User: Here are the two sequences.

Target, the flagellar export chaperone FliS from Desulfurobacterium: MVNPYLKMDVETASPIRQLVMLYEKAILCMEIAAKAVQENDVKTKINNILRAHDIVRVLNASLDMEKGGEIAKNLRSLYDFIEEALLKVNATDDVELLKRLIEIMSDLKSAWEELESRL

Starting nanobody: EVQLQESGGGLVQAGGSLRLSCAASGRTSRIKIMGWFRQAPGKEREFVAEIRLLIGLTYYADSVKGRFTISRDNAKNTVYLQMNSLKPEDTAVYYCAASYNGKGPTYYWGQGTQVTVSS

The predicted pose of the binder on its target:
């Protein structure tokens, strides 16, 4: 007897799909933080900015600088900026900067989704 | 709004090369993707190549892979299409296109530049 639900439960997401899921989580944290800034909820803001920051650090650390060429170099630069900017938002409550970071992350996410759909 | 100006078209022998340029002007800060389409007489406009401006990620139609290379110069708001190993079937009007990402596509089109490949 074939066990179809065991096969589905054991299979892991593709590398690109795993990447997209990290972006989704980071974006969600940034959106929650943006709302928390507007509501003066300092604890929620700090917790979610730090979670987003940790995710971006993982993305940055995962870059293959030897095989990734110009794309990896551009991503390194961008992740470095996002990490620094998240800490600045945490210190200054600059919600407009945070909204710009959400836009950047969303653009990157859609680029990976497009690549996934074309494979 | 956004204006796109193509240049570099012309007549070339089969096996030759051409480089197309597309300069964007006007409200360019929201452009996320630029690319090239082509249309032969009596045929539908078809996709050729695109580049995501933020990180340089590219995609090509199967018919041009390995022969055509899209690139960008973000400082000049310009993209290029290097066309090598040209074939008579590459004869078409080549259109530059620009679109926004994450807000639903808004396509801006150039006026087109003629490429003619003689045997």
């Amino acid at each position: 007897m074939v066990n179809p639900y065991l096969k589905m439960d054991v299979e892991t997401a593709s590398p690109i799909r795993q990447l997209v899921m990290l972006y989704e989580k980071a974006i969600l944290c940034m959106e929650i933080a943006a709302k928390a800034v507007q509501e003066n909820d300092v604890k929620t803001k700090i917790n979610n900015i730090l979670r987003a920051h940790d995710i971006v650090r993982v993305l940055n650390a995962s870059l293959d600088m030897e095989k990734g060429g110009e794309i990896a170099k551009n991503l390194r630069s961008l992740y470095d900026f996002i990490e620094e900017a998240l800490l600045k938002v945490n210190a200054t409550d600059d919600v407009e900067l945070l909204k710009r970071l959400i836009e950047i992350m969303s653009d990157l996410k859609s680029a990976w989704e497009e690549l996934e759909s074309r494979l | 709004e956004v204006q796109l100006q193509e240049s570099g078209g012309g007549l070339v022998q089969a096996g030759g090369s051409l480089r197309l340029s597309c300069a964007a002007s006007g409200r360019t800060s929201r452009i996320k993707i630029m690319g090239w389409f082509r249309q032969a007489p009596g045929k539908e406009r078809e996709f050729v190549a695109e580049i995501r401006l933020l990180i340089g990620l590219t995609y090509y139609a199967d018919s041009v892979k390995g022969r055509f290379t899209i690139s960008r110069d973000n400082a000049k708001n310009t993209v290029y299409l290097q066309m090598n190993s040209l074939k008579p079937e590459d004869t078409a009007v080549y259109y530059c296109a620009a679109s926004y990402n994450g807000k639903g596509p808004t396509y801006y089109w150039g006026q087109g530049t003629q490429v003619t490949v003689s045997s």

Where does the binder sit?

Reply: It lies against a helical face of FliS, where the target's hydrophobic I71, L75, L78 and L108 neighbor its charged D107, E114 and R118. The binder makes most of its starting contacts through CDR2, with K32 joining from CDR1. Numbering is sequential along each chain, with no antibody scheme. All structures and binding changes here are computed predictions, not measurements.

User: Take each trial against the working design, meaning the best so far. Would you keep or drop the binder swaps L54->Q + L57->P?

Reply: Drop them; predicted binding suffers badly. In CDR2, L54 rests against the target's L78, D107 and L108, and L57 against its I71. The variant has no reliable placement. Glutamine brings a polar amide to a largely oily patch, and proline restricts the backbone, so either could be responsible.

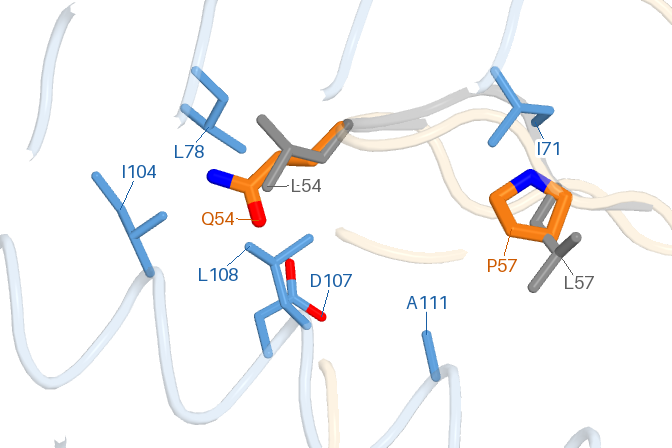
L54->Q + L57->P laid onto the earlier pose near the target's I71, L78 and L108, with old side chains gray, new ones orange and target residues blue. In every panel, a dashed line is a polar contact in that particular model; the text goes by what most predictions agree on, which may be fewer bonds.

User: Does E50->W + L54->Y gain or lose affinity?

Reply: It loses predicted affinity. The binder's E50, in CDR2, forms a salt bridge with the target's R118 while sitting near the like-charged E114. Tryptophan removes both the attraction and the repulsion, and tyrosine puts a broad ring where L54 fits. With the resulting pose uncertain, neither swap can be singled out.

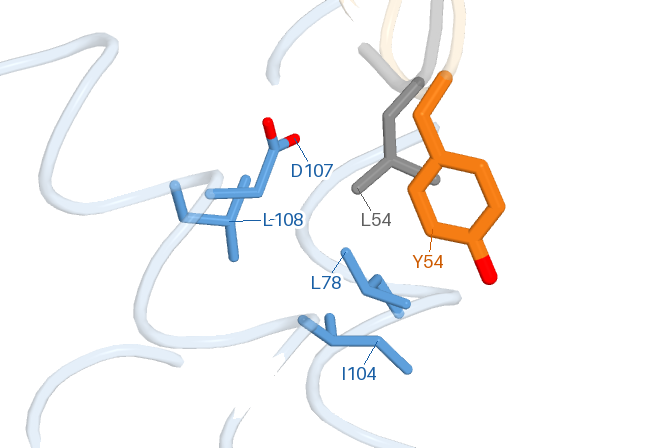
L54->Y beside the target's L78, I104, D107 and L108.

User: Is I55->N affinity-enhancing, affinity-reducing or neutral?

Reply: Strongly affinity-reducing, by prediction. I55, in CDR2, lies against the target's L75 and L108 and makes a backbone hydrogen bond with its N74. The variant finds no convincing pose, plausibly because asparagine's amide is costly to bury among leucines.

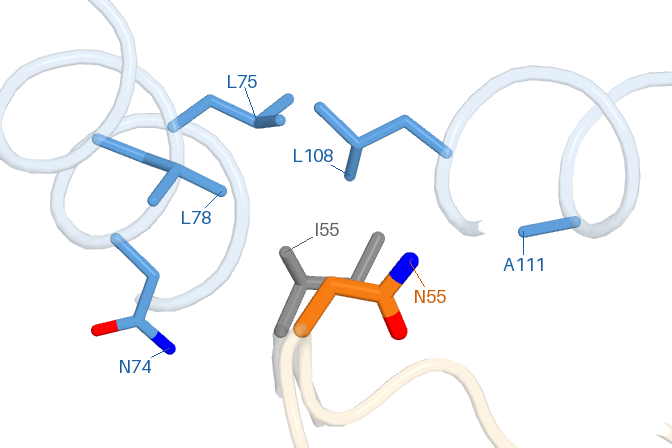
I55->N laid onto the earlier pose near the target's N74, L75 and L108.

User: Does K103->R + P105->K improve binding, or is it a liability?

Reply: It improves predicted binding, and the pair enters the working design. Neither original CDR3 residue holds a steady contact. Now the binder's R103 grazes the target's S110, and K105 forms a salt bridge with E114, though close to the positive R118.

Elsewhere, the binder's R52 gives up its salt bridges to the target's D107 and E114, while K32 gains one to D107. The binder's F47 also meets the target's R118, and I55 settles against N74. This rearrangement may help, but the credit belongs to both swaps together.

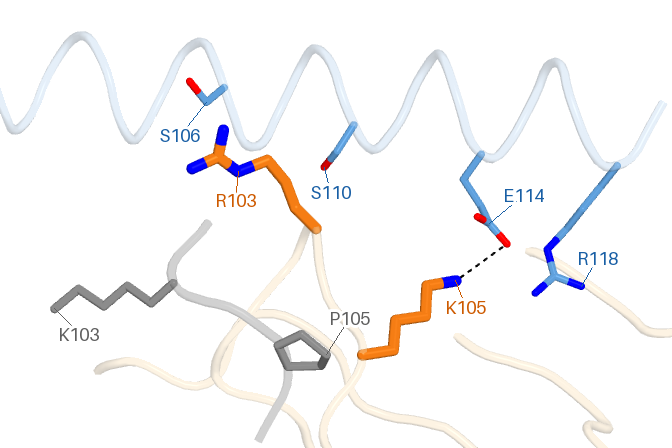
K103->R + P105->K near the target's S110, E114 and R118, with the old binder laid onto the new pose.

User: Does R30->Y bind less well than the working design?

Reply: No, it is predicted to bind about as well. Neither arginine nor tyrosine at this CDR1 position keeps a steady hold on the target, which probably explains the indifference. R30 stays.

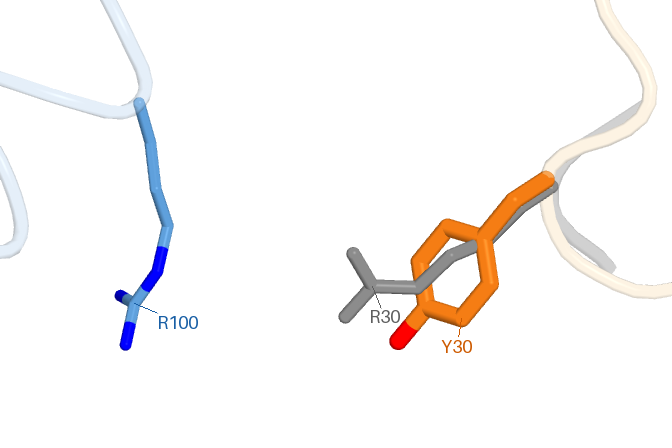
R30->Y shown with the target's R100.

User: I'm worried R52->V might wreck binding. Should I be?

Reply: Yes, binding is predicted to worsen sharply. R52, in CDR2, hydrogen bonds to the target's S110 and leans on A111. Valine is short and has no side-chain donor, which may be why the variant cannot be placed with confidence.

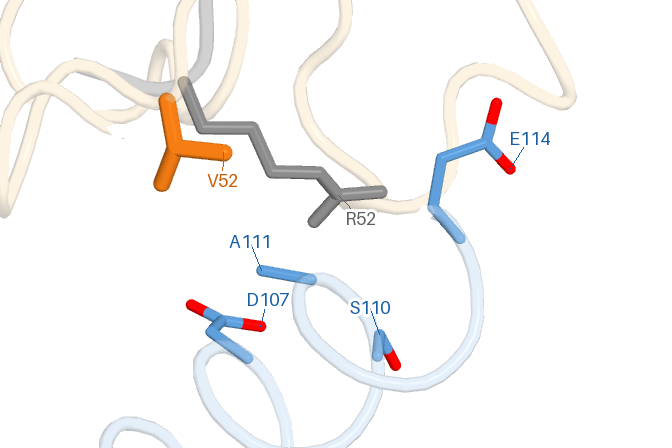
R52->V near the target's D107, S110, A111 and E114.

User: Keep or drop K32->S + I55->G?

Reply: Drop it; modelled binding falls steeply. In the working design, K32 forms salt bridges with the target's E103 and D107, while I55 contacts its N74, L75, L108 and W112. Serine removes the charge and glycine the whole hydrophobic side chain. No dependable pose remains, and the two effects cannot be separated.

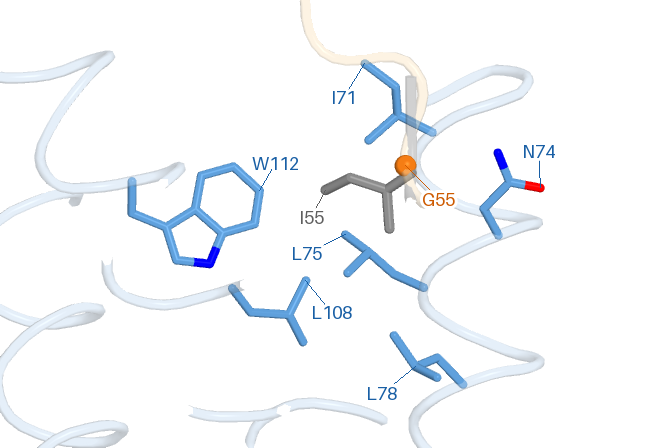
I55->G laid onto the earlier pose near the target's N74, L75, L108 and W112.

User: Is R52->G a gain or a loss?

Reply: A large loss of predicted affinity. Glycine makes no lasting contact, so the links to the target's S110 and A111 disappear. So do the salt bridges from the binder's K32 to the target's E103 and from K105 to E114. Together with the valine result, this suggests that arginine's long, polar side chain helps seat the surrounding interface.

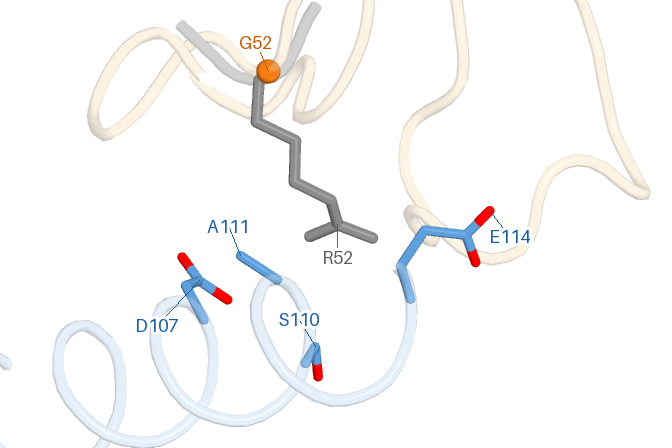
R52->G near the target's D107, S110, A111 and E114.

User: How would you classify L57->M?

Reply: Affinity-enhancing in the prediction, so M57 joins the working design. By this stage, the binder's L57 contacts only the target's W112. Methionine keeps that contact and also reaches I71 and L115, although the binder's I55 lets go of W112. A longer, flexible, unbranched side chain seems better able to span these hydrophobic residues.

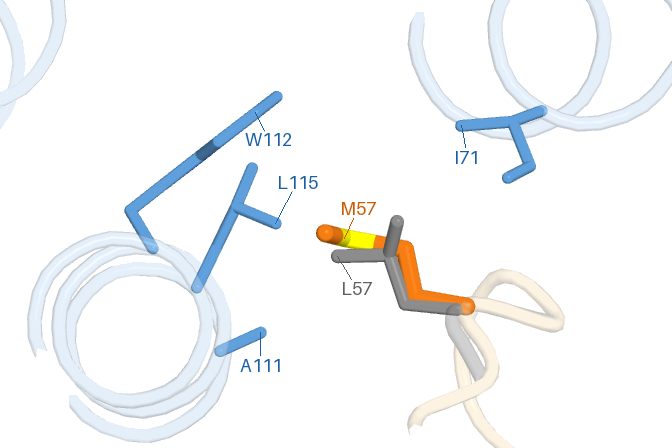
L57->M among the target's I71, W112 and L115.

User: Is G102->I an improvement or a liability?

Reply: A predicted improvement, and it is carried forward. The binder's G102, in CDR3, only brushes the target's D107 and S110, whereas isoleucine presses against D107. It cannot pair with the charge, so added surface contact is the likelier benefit.

The binder's E50 also no longer sits near the target's like-charged E114, which may help. Meanwhile, the binder's R52 loses touch with the target's A111, and R103 with S110.

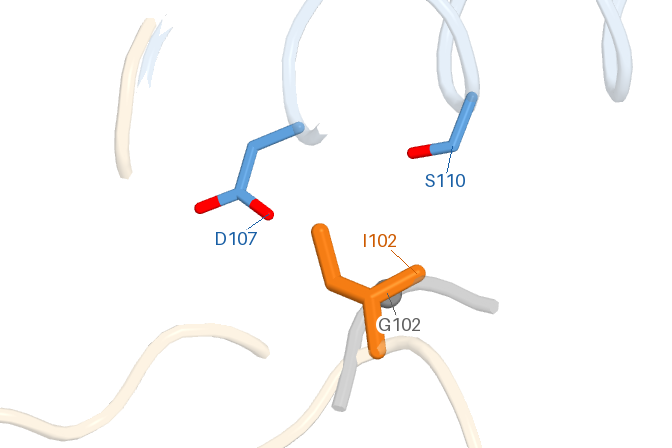
G102->I beside the target's D107 and S110.

User: Does R52->T + I55->L bind less well?

Reply: Yes, much less well in the prediction. Threonine loses arginine's hydrogen bond to the target's S110 and only skims A111. Leucine retains isoleucine's contacts with the target's N74, L75 and L108.

The binder's L54 also parts from the target's L108, and the framework residue Y60 loses its backbone hydrogen bond with R118. A restored salt bridge from the binder's E50 to R118 comes with renewed proximity to E114. Earlier trials make losing R52 the natural suspect, but leucine's share is unknown.

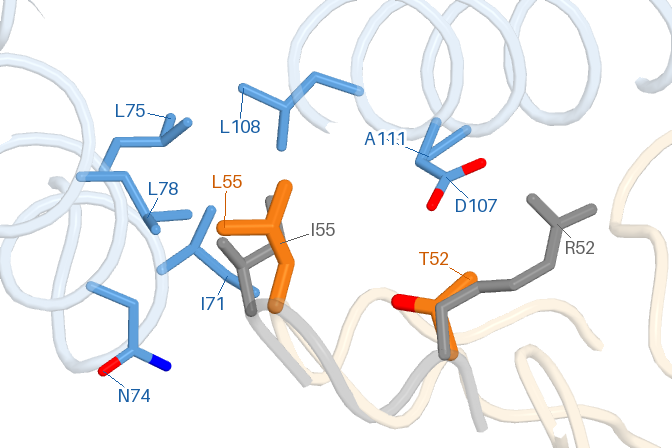
R52->T + I55->L near the target's N74, L75, D107, L108 and A111.

User: Should I worry about L54->Y on its own?

Reply: Yes, predicted binding worsens. Leucine nestles against the target's L78 and L108, while tyrosine leaves both and makes only a glancing contact with N74. The binder's M57 also loses the target's L115. The ring appears too large or rigid for the spot leucine fills. L54 stays.

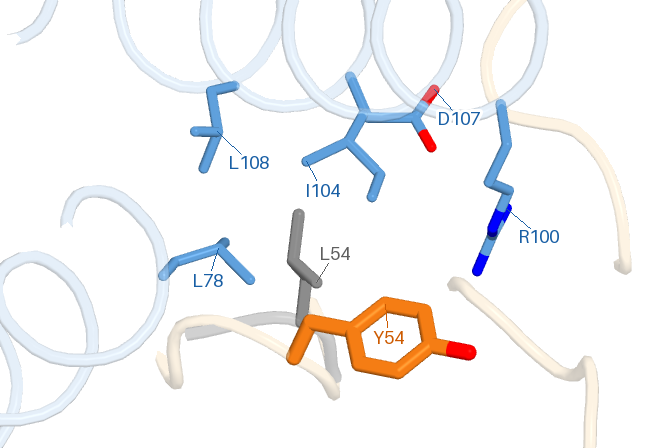
L54->Y near the target's L78, I104, D107 and L108.

User: Would you keep K32->H + L54->K?

Reply: No, drop it; computed binding suffers heavily. Histidine still touches the target's D107 and hydrogen bonds to it, but the salt bridges to E103 and D107 are gone. Lysine at binder position 54 keeps the target's L78, loses L108 and brings a charge to a hydrophobic patch. Either change could be costly, and a regained salt bridge from the binder's K105 to the target's E114 does not make up for them.

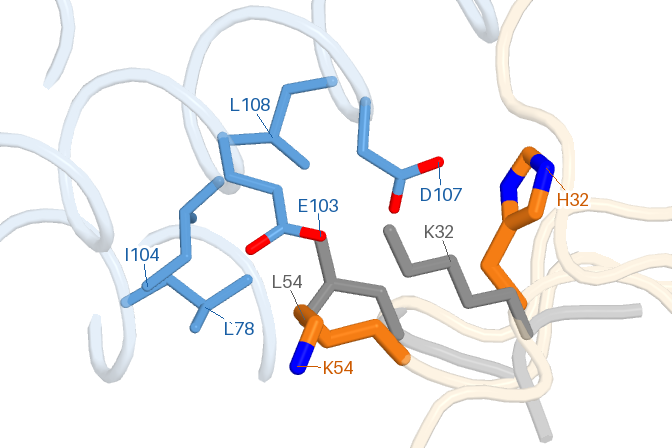
K32->H + L54->K near the target's L78, E103, D107 and L108.

User: Does affinity rise or fall with G56->K + Y59->K?

Reply: Predicted affinity falls a long way. Both positions are in CDR2. G56 just grazes the target's I71, and its replacement just grazes N74. Y59 does much more, lying across the target's A111, E114, L115 and R118 and hydrogen bonding to the backbone of A111. Lysine keeps only R118, placing two positive charges together.

The binder's I55 also loses side-chain contact with the target's N74 and L75, and M57 with W112. Removing the tyrosine looks damaging, but losing glycine's flexibility could also disturb the loop.

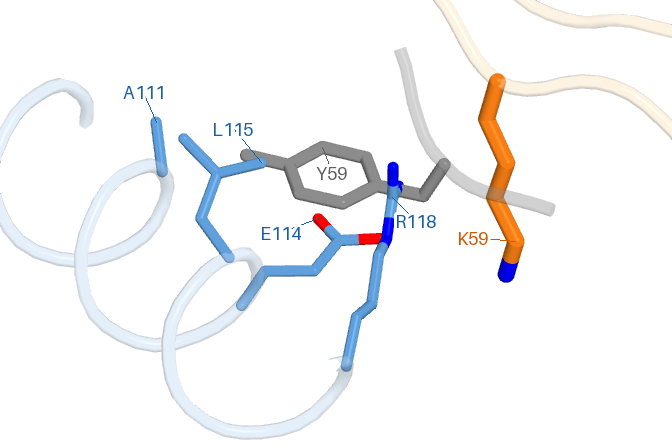
Y59->K near the target's A111, E114, L115 and R118.

User: Which class does I55->P fall into?

Reply: Affinity-reducing, as modelled. Proline preserves the backbone hydrogen bond with the target's N74 and the contacts with L75 and L108. It no longer nestles against N74, however, and the binder's neighboring L54 loses the target's L108. The compact ring may fill the space less well or bend the loop unfavorably.

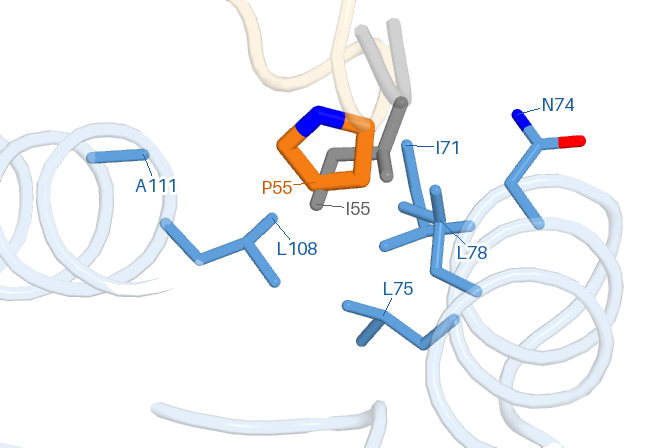
I55->P near the target's N74, L75 and L108.

User: Does I55->N help or hurt in the current working design?

Reply: It is again a predicted liability, though a smaller one than before. This time there is a pose to inspect. Asparagine keeps the backbone hydrogen bond with the target's N74 and still touches L108, but it no longer rests against N74 or L75. That fits a need for hydrophobic bulk that the hydrogen bond alone cannot meet.

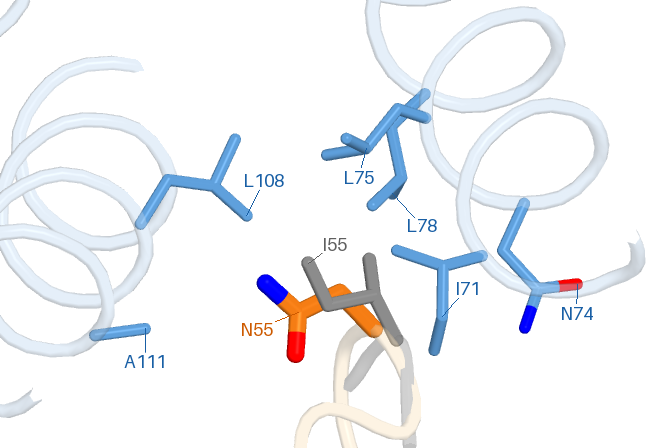
I55->N near the target's N74, L75, L78 and L108.

User: Does I55->M bind less well than the working design?

Reply: Yes, far less well by prediction. Methionine keeps the backbone hydrogen bond with the target's N74 and the contacts with L75 and L108. It stops resting against N74 but reaches A111 and W112, while the binder's M57 picks up the target's Y5. These contacts don't explain so large a drop. Isoleucine's branched shape may matter more than the number of neighbors it touches.

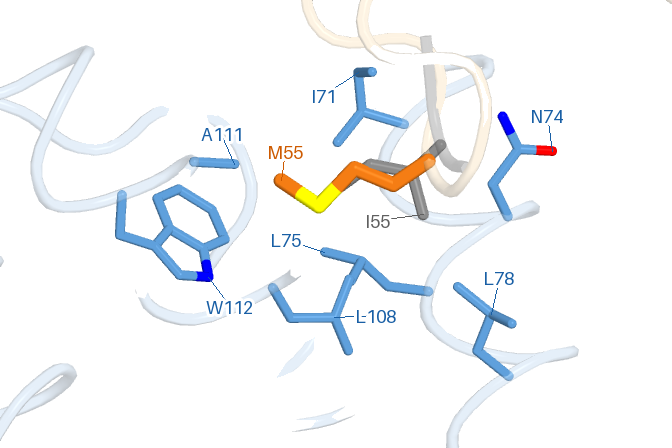
I55->M among the target's N74, L75, L108, A111 and W112.

User: Which design comes out best overall?

Reply: The working design with L57->M + G102->I + K103->R + P105->K. It is predicted to bind far better than the start, and its interface is modelled with confidence.

Final sequence: EVQLQESGGGLVQAGGSLRLSCAASGRTSRIKIMGWFRQAPGKEREFVAEIRLLIGMTYYADSVKGRFTISRDNAKNTVYLQMNSLKPEDTAVYYCAASYNIRGKTYYWGQGTQVTVSS

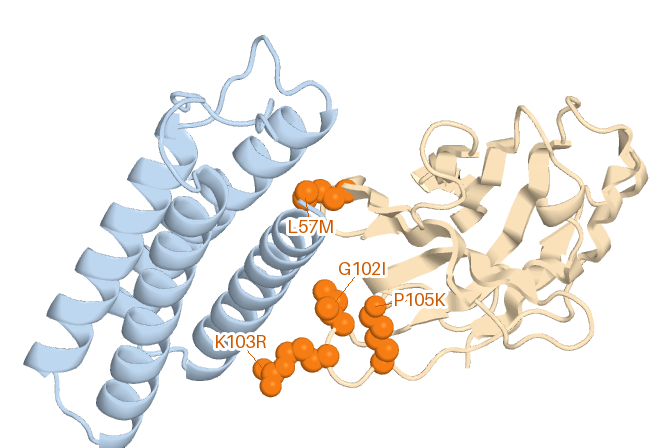
The whole final complex, with the target pale blue, the binder pale orange and the side chains that differ from the start as orange spheres.

User: So what does this target want from a binder?

Reply: The predictions favor a closely fitted hydrophobic CDR2. That means leucine at binder position 54 against the target's L78 and L108, isoleucine at 55 against N74, L75 and L108, and methionine at 57 spanning I71, W112 and L115. In CDR3, they favor isoleucine over glycine at 102, against the target's D107.

Around that core, they favor the binder's R52 hydrogen bonding to the target's S110. K32 pairs with the target's E103 and D107, and Y59 covers A111, E114, L115 and R118. Both look worth preserving, although each is changed only alongside another swap. The binder's Y60 adds a backbone hydrogen bond with R118. R103 and K105 help as a pair, yet neither is among the final design's steady contacts.

The predictions argue against short side chains at binder position 52, tyrosine at 54, and asparagine, proline or methionine at 55. Paired swaps also suggest caution with polar or charged residues at 54 and with positive charge at 59, beside the target's R118. Hydrophobicity alone is no guide: methionine is predicted to help at 57 and to hurt badly at 55.